Minibinder variants against a Paenibacillus anti-sigma regulatory factor

The target is an anti-sigma regulatory factor from Paenibacillus.

Target sequence: MEMMHIGIQSDVIHARERGREIARSVGFNLVDQTIIAYTISELALKLISFAEKGHMTIRQLCYSKGEQASGVEVRLFDHFRGPSRIQQQWLDKFAADLELTHDQLRGTMITFRKWIHSEVRYSTPNCAAGEE

Starting binder sequence: SGYDKYVTPLQRKALALAKSIFKDHGISEDVIDIAIEKLGMVYVAKKAAREEGDEEGAQKKIDELVDYLKEIAPDDSHLIQDIKYLIEV

Modelled complex:
Amino acid sequence: MEMMHIGIQSDVIHARERGREIARSVGFNLVDQTIIAYTISELALKLISFAEKGHMTIRQLCYSKGEQASGVEVRLFDHFRGPSRIQQQWLDKFAADLELTHDQLRGTMITFRKWIHSEVRYSTPNCAAGEE
Amino acid sequence: SGYDKYVTPLQRKALALAKSIFKDHGISEDVIDIAIEKLGMVYVAKKAAREEGDEEGAQKKIDELVDYLKEIAPDDSHLIQDIKYLIEV
């Protein structure tokens, strides 16, 4: 899992490029790589539009333990304390699966996941390490 | 359109995605139509480069598209970058 701080425009550029690079390494086609990069930048720009700071995490996903990665998960966190500033209607424009969580003490978290097969997963298996 | 018969299924998805991205950035429909035609003609020129060796023709079409993007959205680096990704499809 990789973490990046998001606070200024150059951070957004770095984050979108890193997301595209990880998506390429997982094996996404060029269109899906573009969707991932586009989604990252739009969400990150939204977070900083309120003079907020935040961070982003990216991790690779797999269907089964020990398999090669075949998906990505991106989470974006703002550090804004108070009511949510992000409306669900605005999120609906994105093609990726988006989950919005907001806590007035911890801020907003937006999670999106994309799989090479583009299927919806109700159970999201991790490429978790082995047993303890 | 002059490109429709020559683009791959993935390039067709790229054209649809490009149209969505232009709309999200507030580009007018008339300008979108022009930009999409230019991207489609990039795909045609890339096919000719692969099959007939006309790499200079393909680069010329790429440059024309990029120059047009800079004309219609000069300060929108994210839009330009996304369309440049799609050139590679």

All structures and binding effects described here are computed predictions, and none is a laboratory measurement.

The first mutant is L86R+V89A. In the starting design, which is the initial baseline, binder Leu86 in helix 4 rests on target Thr34, and the binder's terminal Val89 lies against target Leu30 and Val31. The modelled interaction gets much weaker. No reliable bound arrangement emerges, so lost nonpolar packing is only a plausible cause, and neither substitution can be singled out.

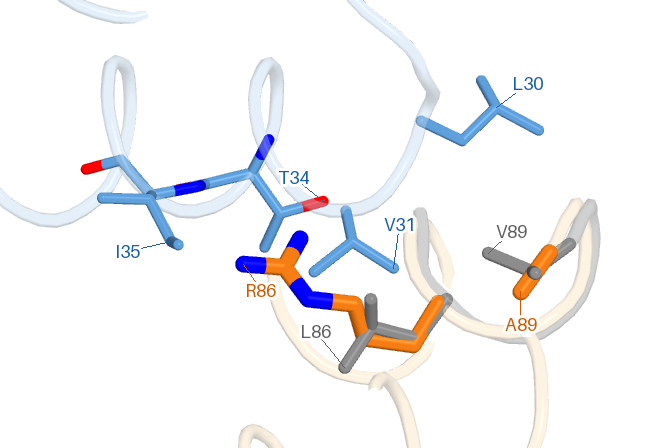
L86R+V89A laid onto the baseline pose, with old side chains in gray, new ones in orange and target Leu30, Val31, Thr34 and Ile35 in blue. In every panel, a dashed line is a polar contact in that particular model; the discussion ignores those that don't recur across predictions.

L86I+V89G alters the same pair, facing target Thr34, Leu30 and Val31. Again the modelled interaction is far weaker. Ile86 holds no steady contact, Gly89 only grazes target Leu30, and binder Tyr85 loses its hydrogen bond to target Glu17. Binder Ala14 settles on target Val31, and binder Lys13 pairs with target Asp32 while nearing the like charge of target Lys114. These gains apparently cannot replace the packing at the binder's tail.

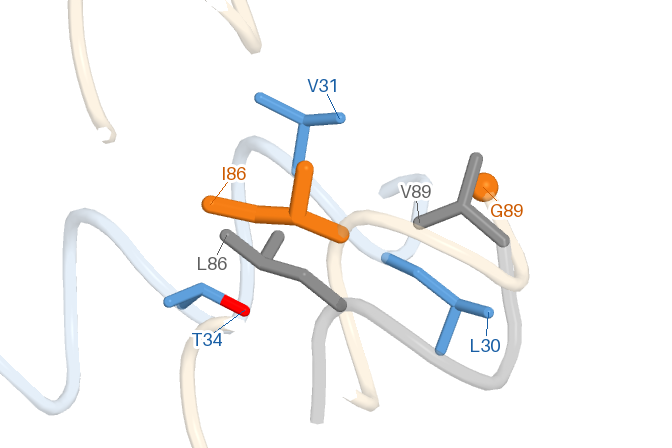
L86I+V89G with target Leu30, Val31 and Thr34.

A14G removes the methyl group of binder Ala14, which brushes target Val31 from helix 1. This weakens the modelled interaction greatly. Gly14 has no lasting partner, but so small a contact hardly explains so large a loss. Glycine's flexibility may also destabilize the helix.

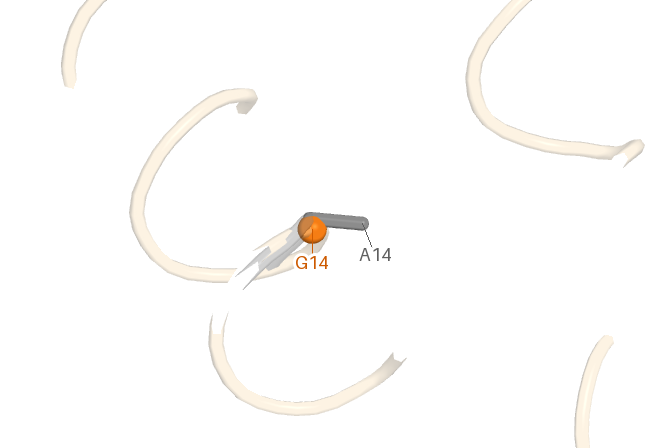
A14G with the old binder laid onto the new pose and no target residue close enough to draw.

V89F puts an aromatic ring where binder Val89 meets target Leu30 and Val31. The modelled interaction becomes much weaker. The binder cannot be placed with confidence, perhaps because the ring is too bulky for a patch that accommodates valine.

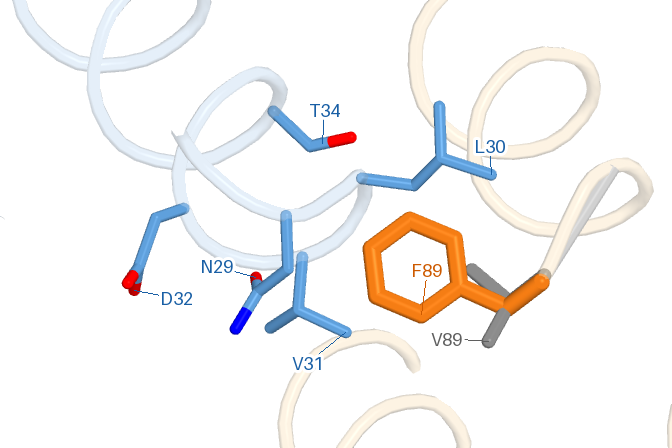
V89F laid onto the baseline pose, with target Asn29, Leu30, Val31, Asp32 and Thr34.

A14M lengthens the small binder side chain that skims target Val31. A far weaker modelled interaction results, with no dependable pose. Since glycine also fares badly, alanine may offer helix stability in a space too tight for methionine.

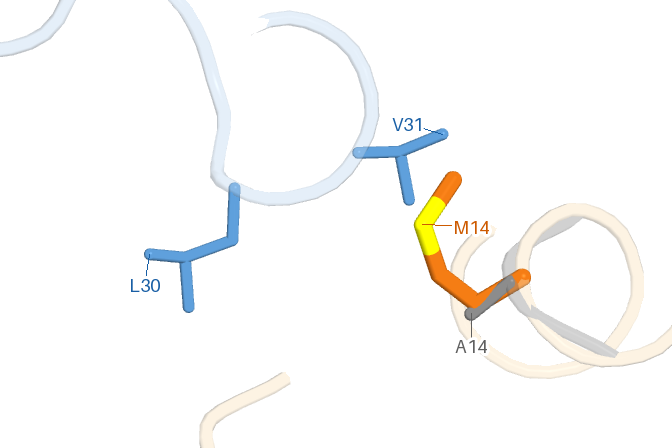
A14M laid onto the baseline pose, with target Leu30 and Val31.

L17Y replaces binder Leu17, which sits against target Thr34 and Ile35 from helix 1. The modelled interaction is essentially unchanged, and the baseline keeps leucine. Tyr17 preserves both contacts and also reaches target Tyr38, suggesting room for a ring but little to gain from one.

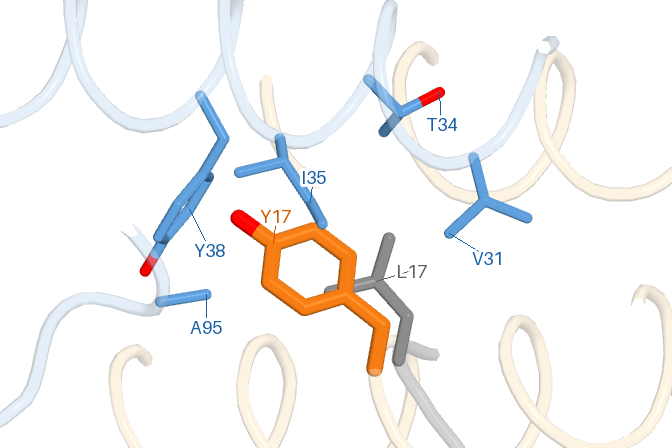
L17Y with target Val31, Thr34, Ile35, Tyr38 and Ala95.

Earlier in that helix, L10F changes the binder leucine that covers target Asn29 and Val31. The modelled interaction weakens sharply. With no trustworthy pose, the cause is uncertain, though a rigid ring may fit this site less well than leucine.

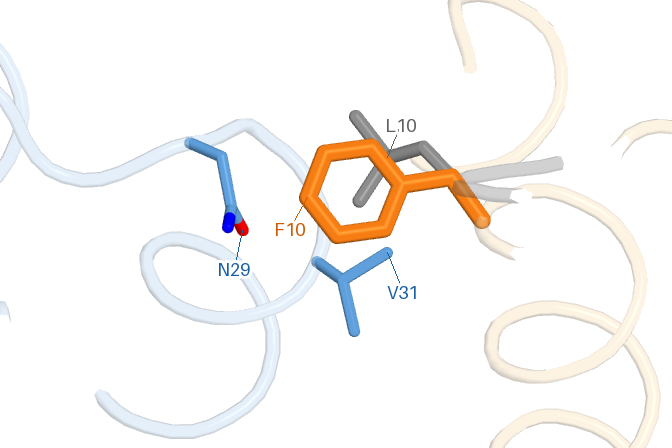
L10F with target Asn29 and Val31.

H78D introduces an acid in helix 4, where binder His78 leans on target Leu45. The modelled interaction gets weaker. Asp78 loses that contact and only brushes target Arg16, so it probably gives up packing without earning a salt bridge in return.

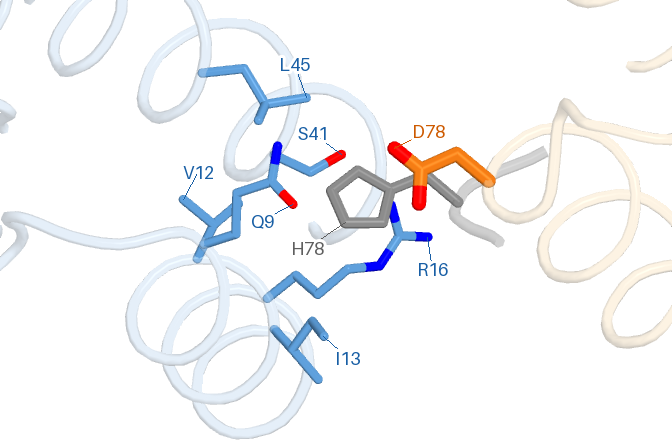
H78D with target Gln9, Val12, Ile13, Arg16, Ser41 and Leu45.

H78L exchanges the same histidine, next to target Leu45, for a nonpolar residue. The modelled interaction gets stronger, and this mutant becomes the baseline. Leu78 lies against target Arg16, plausibly using the hydrocarbon portion of the arginine side chain as a packing surface.

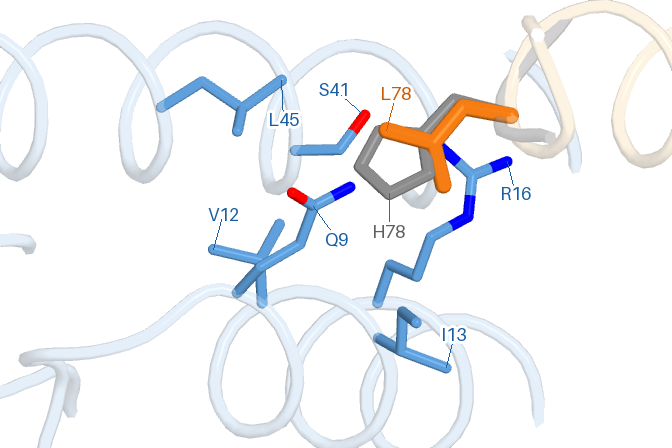
H78L with target Gln9, Val12, Ile13, Arg16, Ser41 and Leu45.

One helical turn along, D82H replaces binder Asp82, which forms a salt bridge with target Arg16 and touches target Thr34. The modelled interaction strengthens, and His82 joins Leu78 in the baseline. Its ring nestles among target Arg16, Thr34, Ala37 and Tyr38, with a hydrogen bond to the backbone of Tyr38. Binder His25 gains packing and a hydrogen bond with target Tyr38, and binder Lys13 meets target Val31, although Leu78 leaves target Arg16. The broader fit seems to outweigh the lost charge pair.

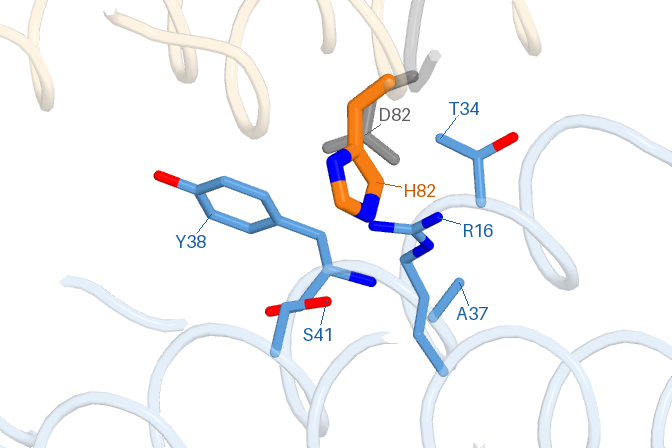
D82H with target Arg16, Thr34, Ala37, Tyr38 and Ser41.

I32V shortens binder Ile32, a helix 2 residue with no persistent target contact. The modelled interaction stays about the same, and the substitution is not kept. Val32 also makes no steady contact, which likely explains the indifference.

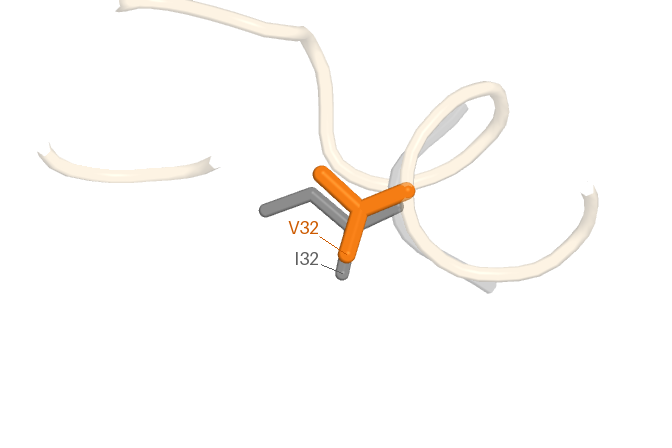
I32V, with no target residue near enough to draw.

A14Y+Y85T changes two binder helices at once. Ala14 lightly touches target Val31, while Tyr85 hydrogen bonds to target Arg16 and lies against target Arg20 and Thr34. The modelled interaction is much weaker. No convincing pose is found. Crowding at position 14 would agree with the methionine result, but removing the ring at position 85 could also contribute.

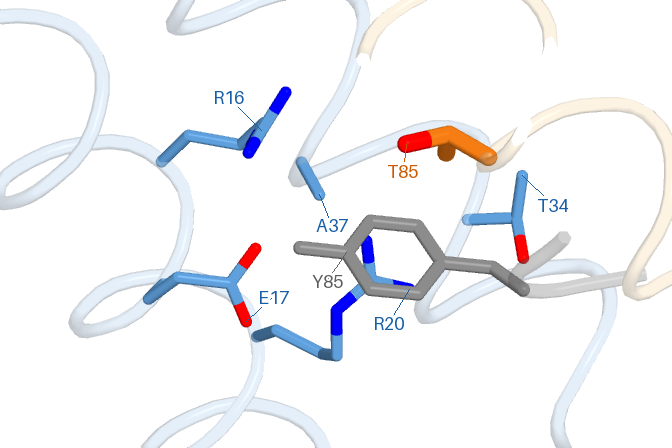
Y85T with target Arg16, Glu17, Arg20, Thr34 and Ala37.

H82N substitutes a smaller amide for the binder ring lodged among target Arg16, Thr34, Ala37 and Tyr38. The modelled interaction weakens, so His82 stays. Asn82 hydrogen bonds to target Arg16 and still touches Tyr38, but loses the other packing and the backbone hydrogen bond. Binder Leu78 returns to target Arg16, while the contacts gained by binder Lys13 and His25 disappear. Both aspartate and asparagine trail histidine, suggesting that filling this site matters more than a polar link to the arginine.

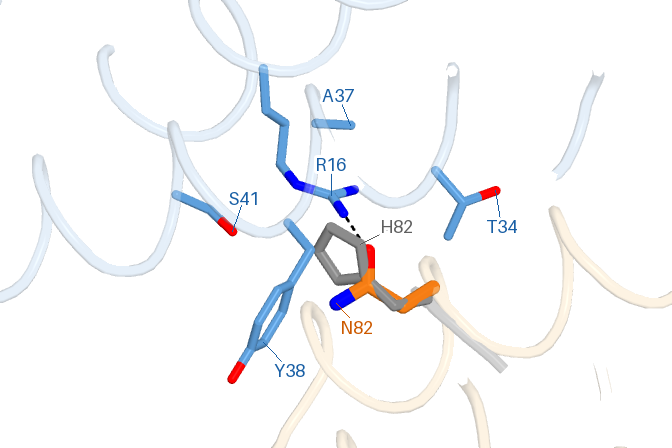
H82N with target Arg16, Thr34, Ala37, Tyr38 and Ser41.

S20F+L78H adds a ring to helix 1 and restores the original histidine in helix 4. In the baseline, binder Ser20 has no steady partner, and Leu78 now rests on target Tyr38, Ser41 and Leu45. The modelled interaction grows stronger, and both substitutions are carried forward. Phe20 lies against target Tyr38 and Lys93, while His78 hydrogen bonds to target Gln9 and Arg16 and touches Val12 and Leu45.

Elsewhere, binder His25 gains a hydrogen bond to target Glu42, and binder Tyr85 packs against target Glu17. Binder His82 gives up target Thr34 and Ala37 and its backbone hydrogen bond. The added aromatic packing and the new polar network could each help, but their effects cannot be separated.

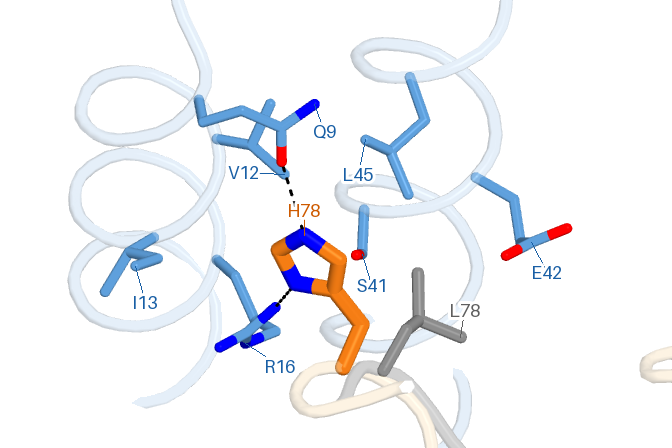
L78H with target Gln9, Val12, Ile13, Arg16, Ser41, Glu42 and Leu45.

L86A trims the binder leucine resting on target Thr34. The modelled interaction holds roughly level, and the baseline retains Leu86. Ala86 scarcely reaches the threonine, and binder Tyr85 loses its hydrogen bond to target Arg16. Bulk at position 86 appears dispensable here. This hints that losing Val89 matters in the first two mutants, although they have a different baseline and different residues at 86.

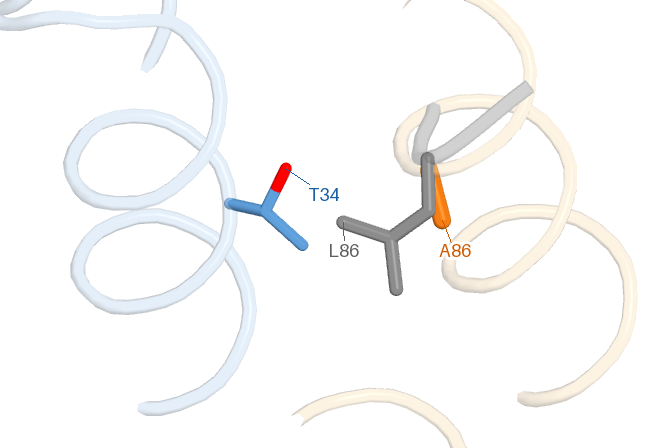
L86A with target Thr34.

L10I+Y85K replaces binder Leu10, on target Asn29 and Val31, and binder Tyr85, which spans target Arg16, Glu17, Arg20 and Thr34 and hydrogen bonds to the first two. The modelled interaction gets weaker, and neither substitution is kept. Ile10 retains leucine's partners, but Lys85 touches only target Arg20, bringing two positive charges together. Binder Glu88 loses its salt bridge to that arginine, and binder Gln81 leaves target Arg16. The contacts point toward the lysine as the cause, without isolating it.

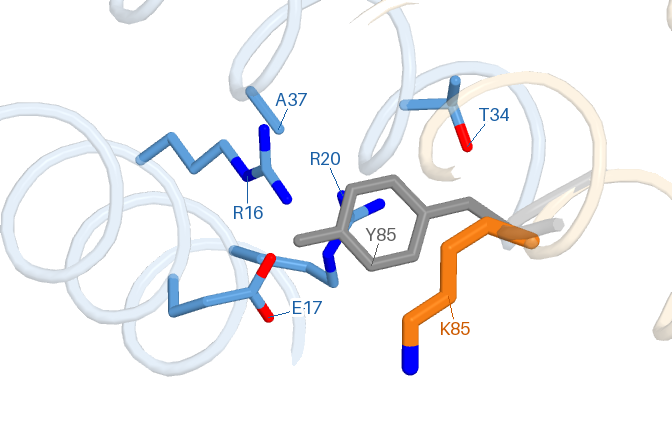
Y85K with target Arg16, Glu17, Arg20, Thr34 and Ala37.

The best design overall differs from the start by S20F+D82H, with position 78 back at histidine. Its modelled interaction is much stronger than the starting design's, and its interface is predicted with confidence.

Final binder sequence: SGYDKYVTPLQRKALALAKFIFKDHGISEDVIDIAIEKLGMVYVAKKAAREEGDEEGAQKKIDELVDYLKEIAPDDSHLIQHIKYLIEV

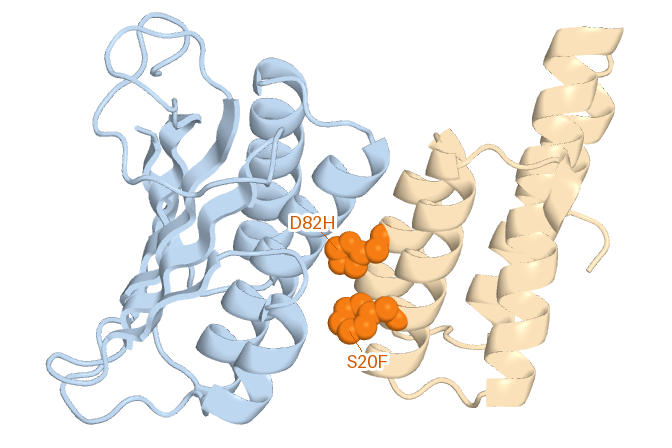
The whole final complex, with the target in pale blue, the binder in pale orange and the side chains changed by S20F+D82H as orange spheres.

The predictions favor a binder whose helices 1 and 4 surround target Tyr38 and Arg16. On helix 1, binder Phe20, Ile21 and His25 pack around the tyrosine, while Asp24 and His25 hydrogen bond to it. On helix 4, position 82 prefers histidine to aspartate or asparagine. Position 78 does better with leucine beside Asp82, but histidine serves in the best design alongside Phe20 and His82. Binder Tyr85 supplies a broad ring with hydrogen bonding ability, and Glu88 supplies a negative charge for target Arg20.

Around target Leu30 and Val31, the predictions favor modest aliphatic side chains, namely binder Leu10, Ala14 and Val89. There is more latitude at binder positions 17, 32 and 86, which tolerate tyrosine, valine and alanine respectively. The modelled results argue against phenylalanine at 10 or 89, glycine or bulk at 14, and aspartate at 78. On the less direct evidence of paired substitutions, they also discourage shrinking Val89 or replacing Tyr85 with a small or positively charged residue.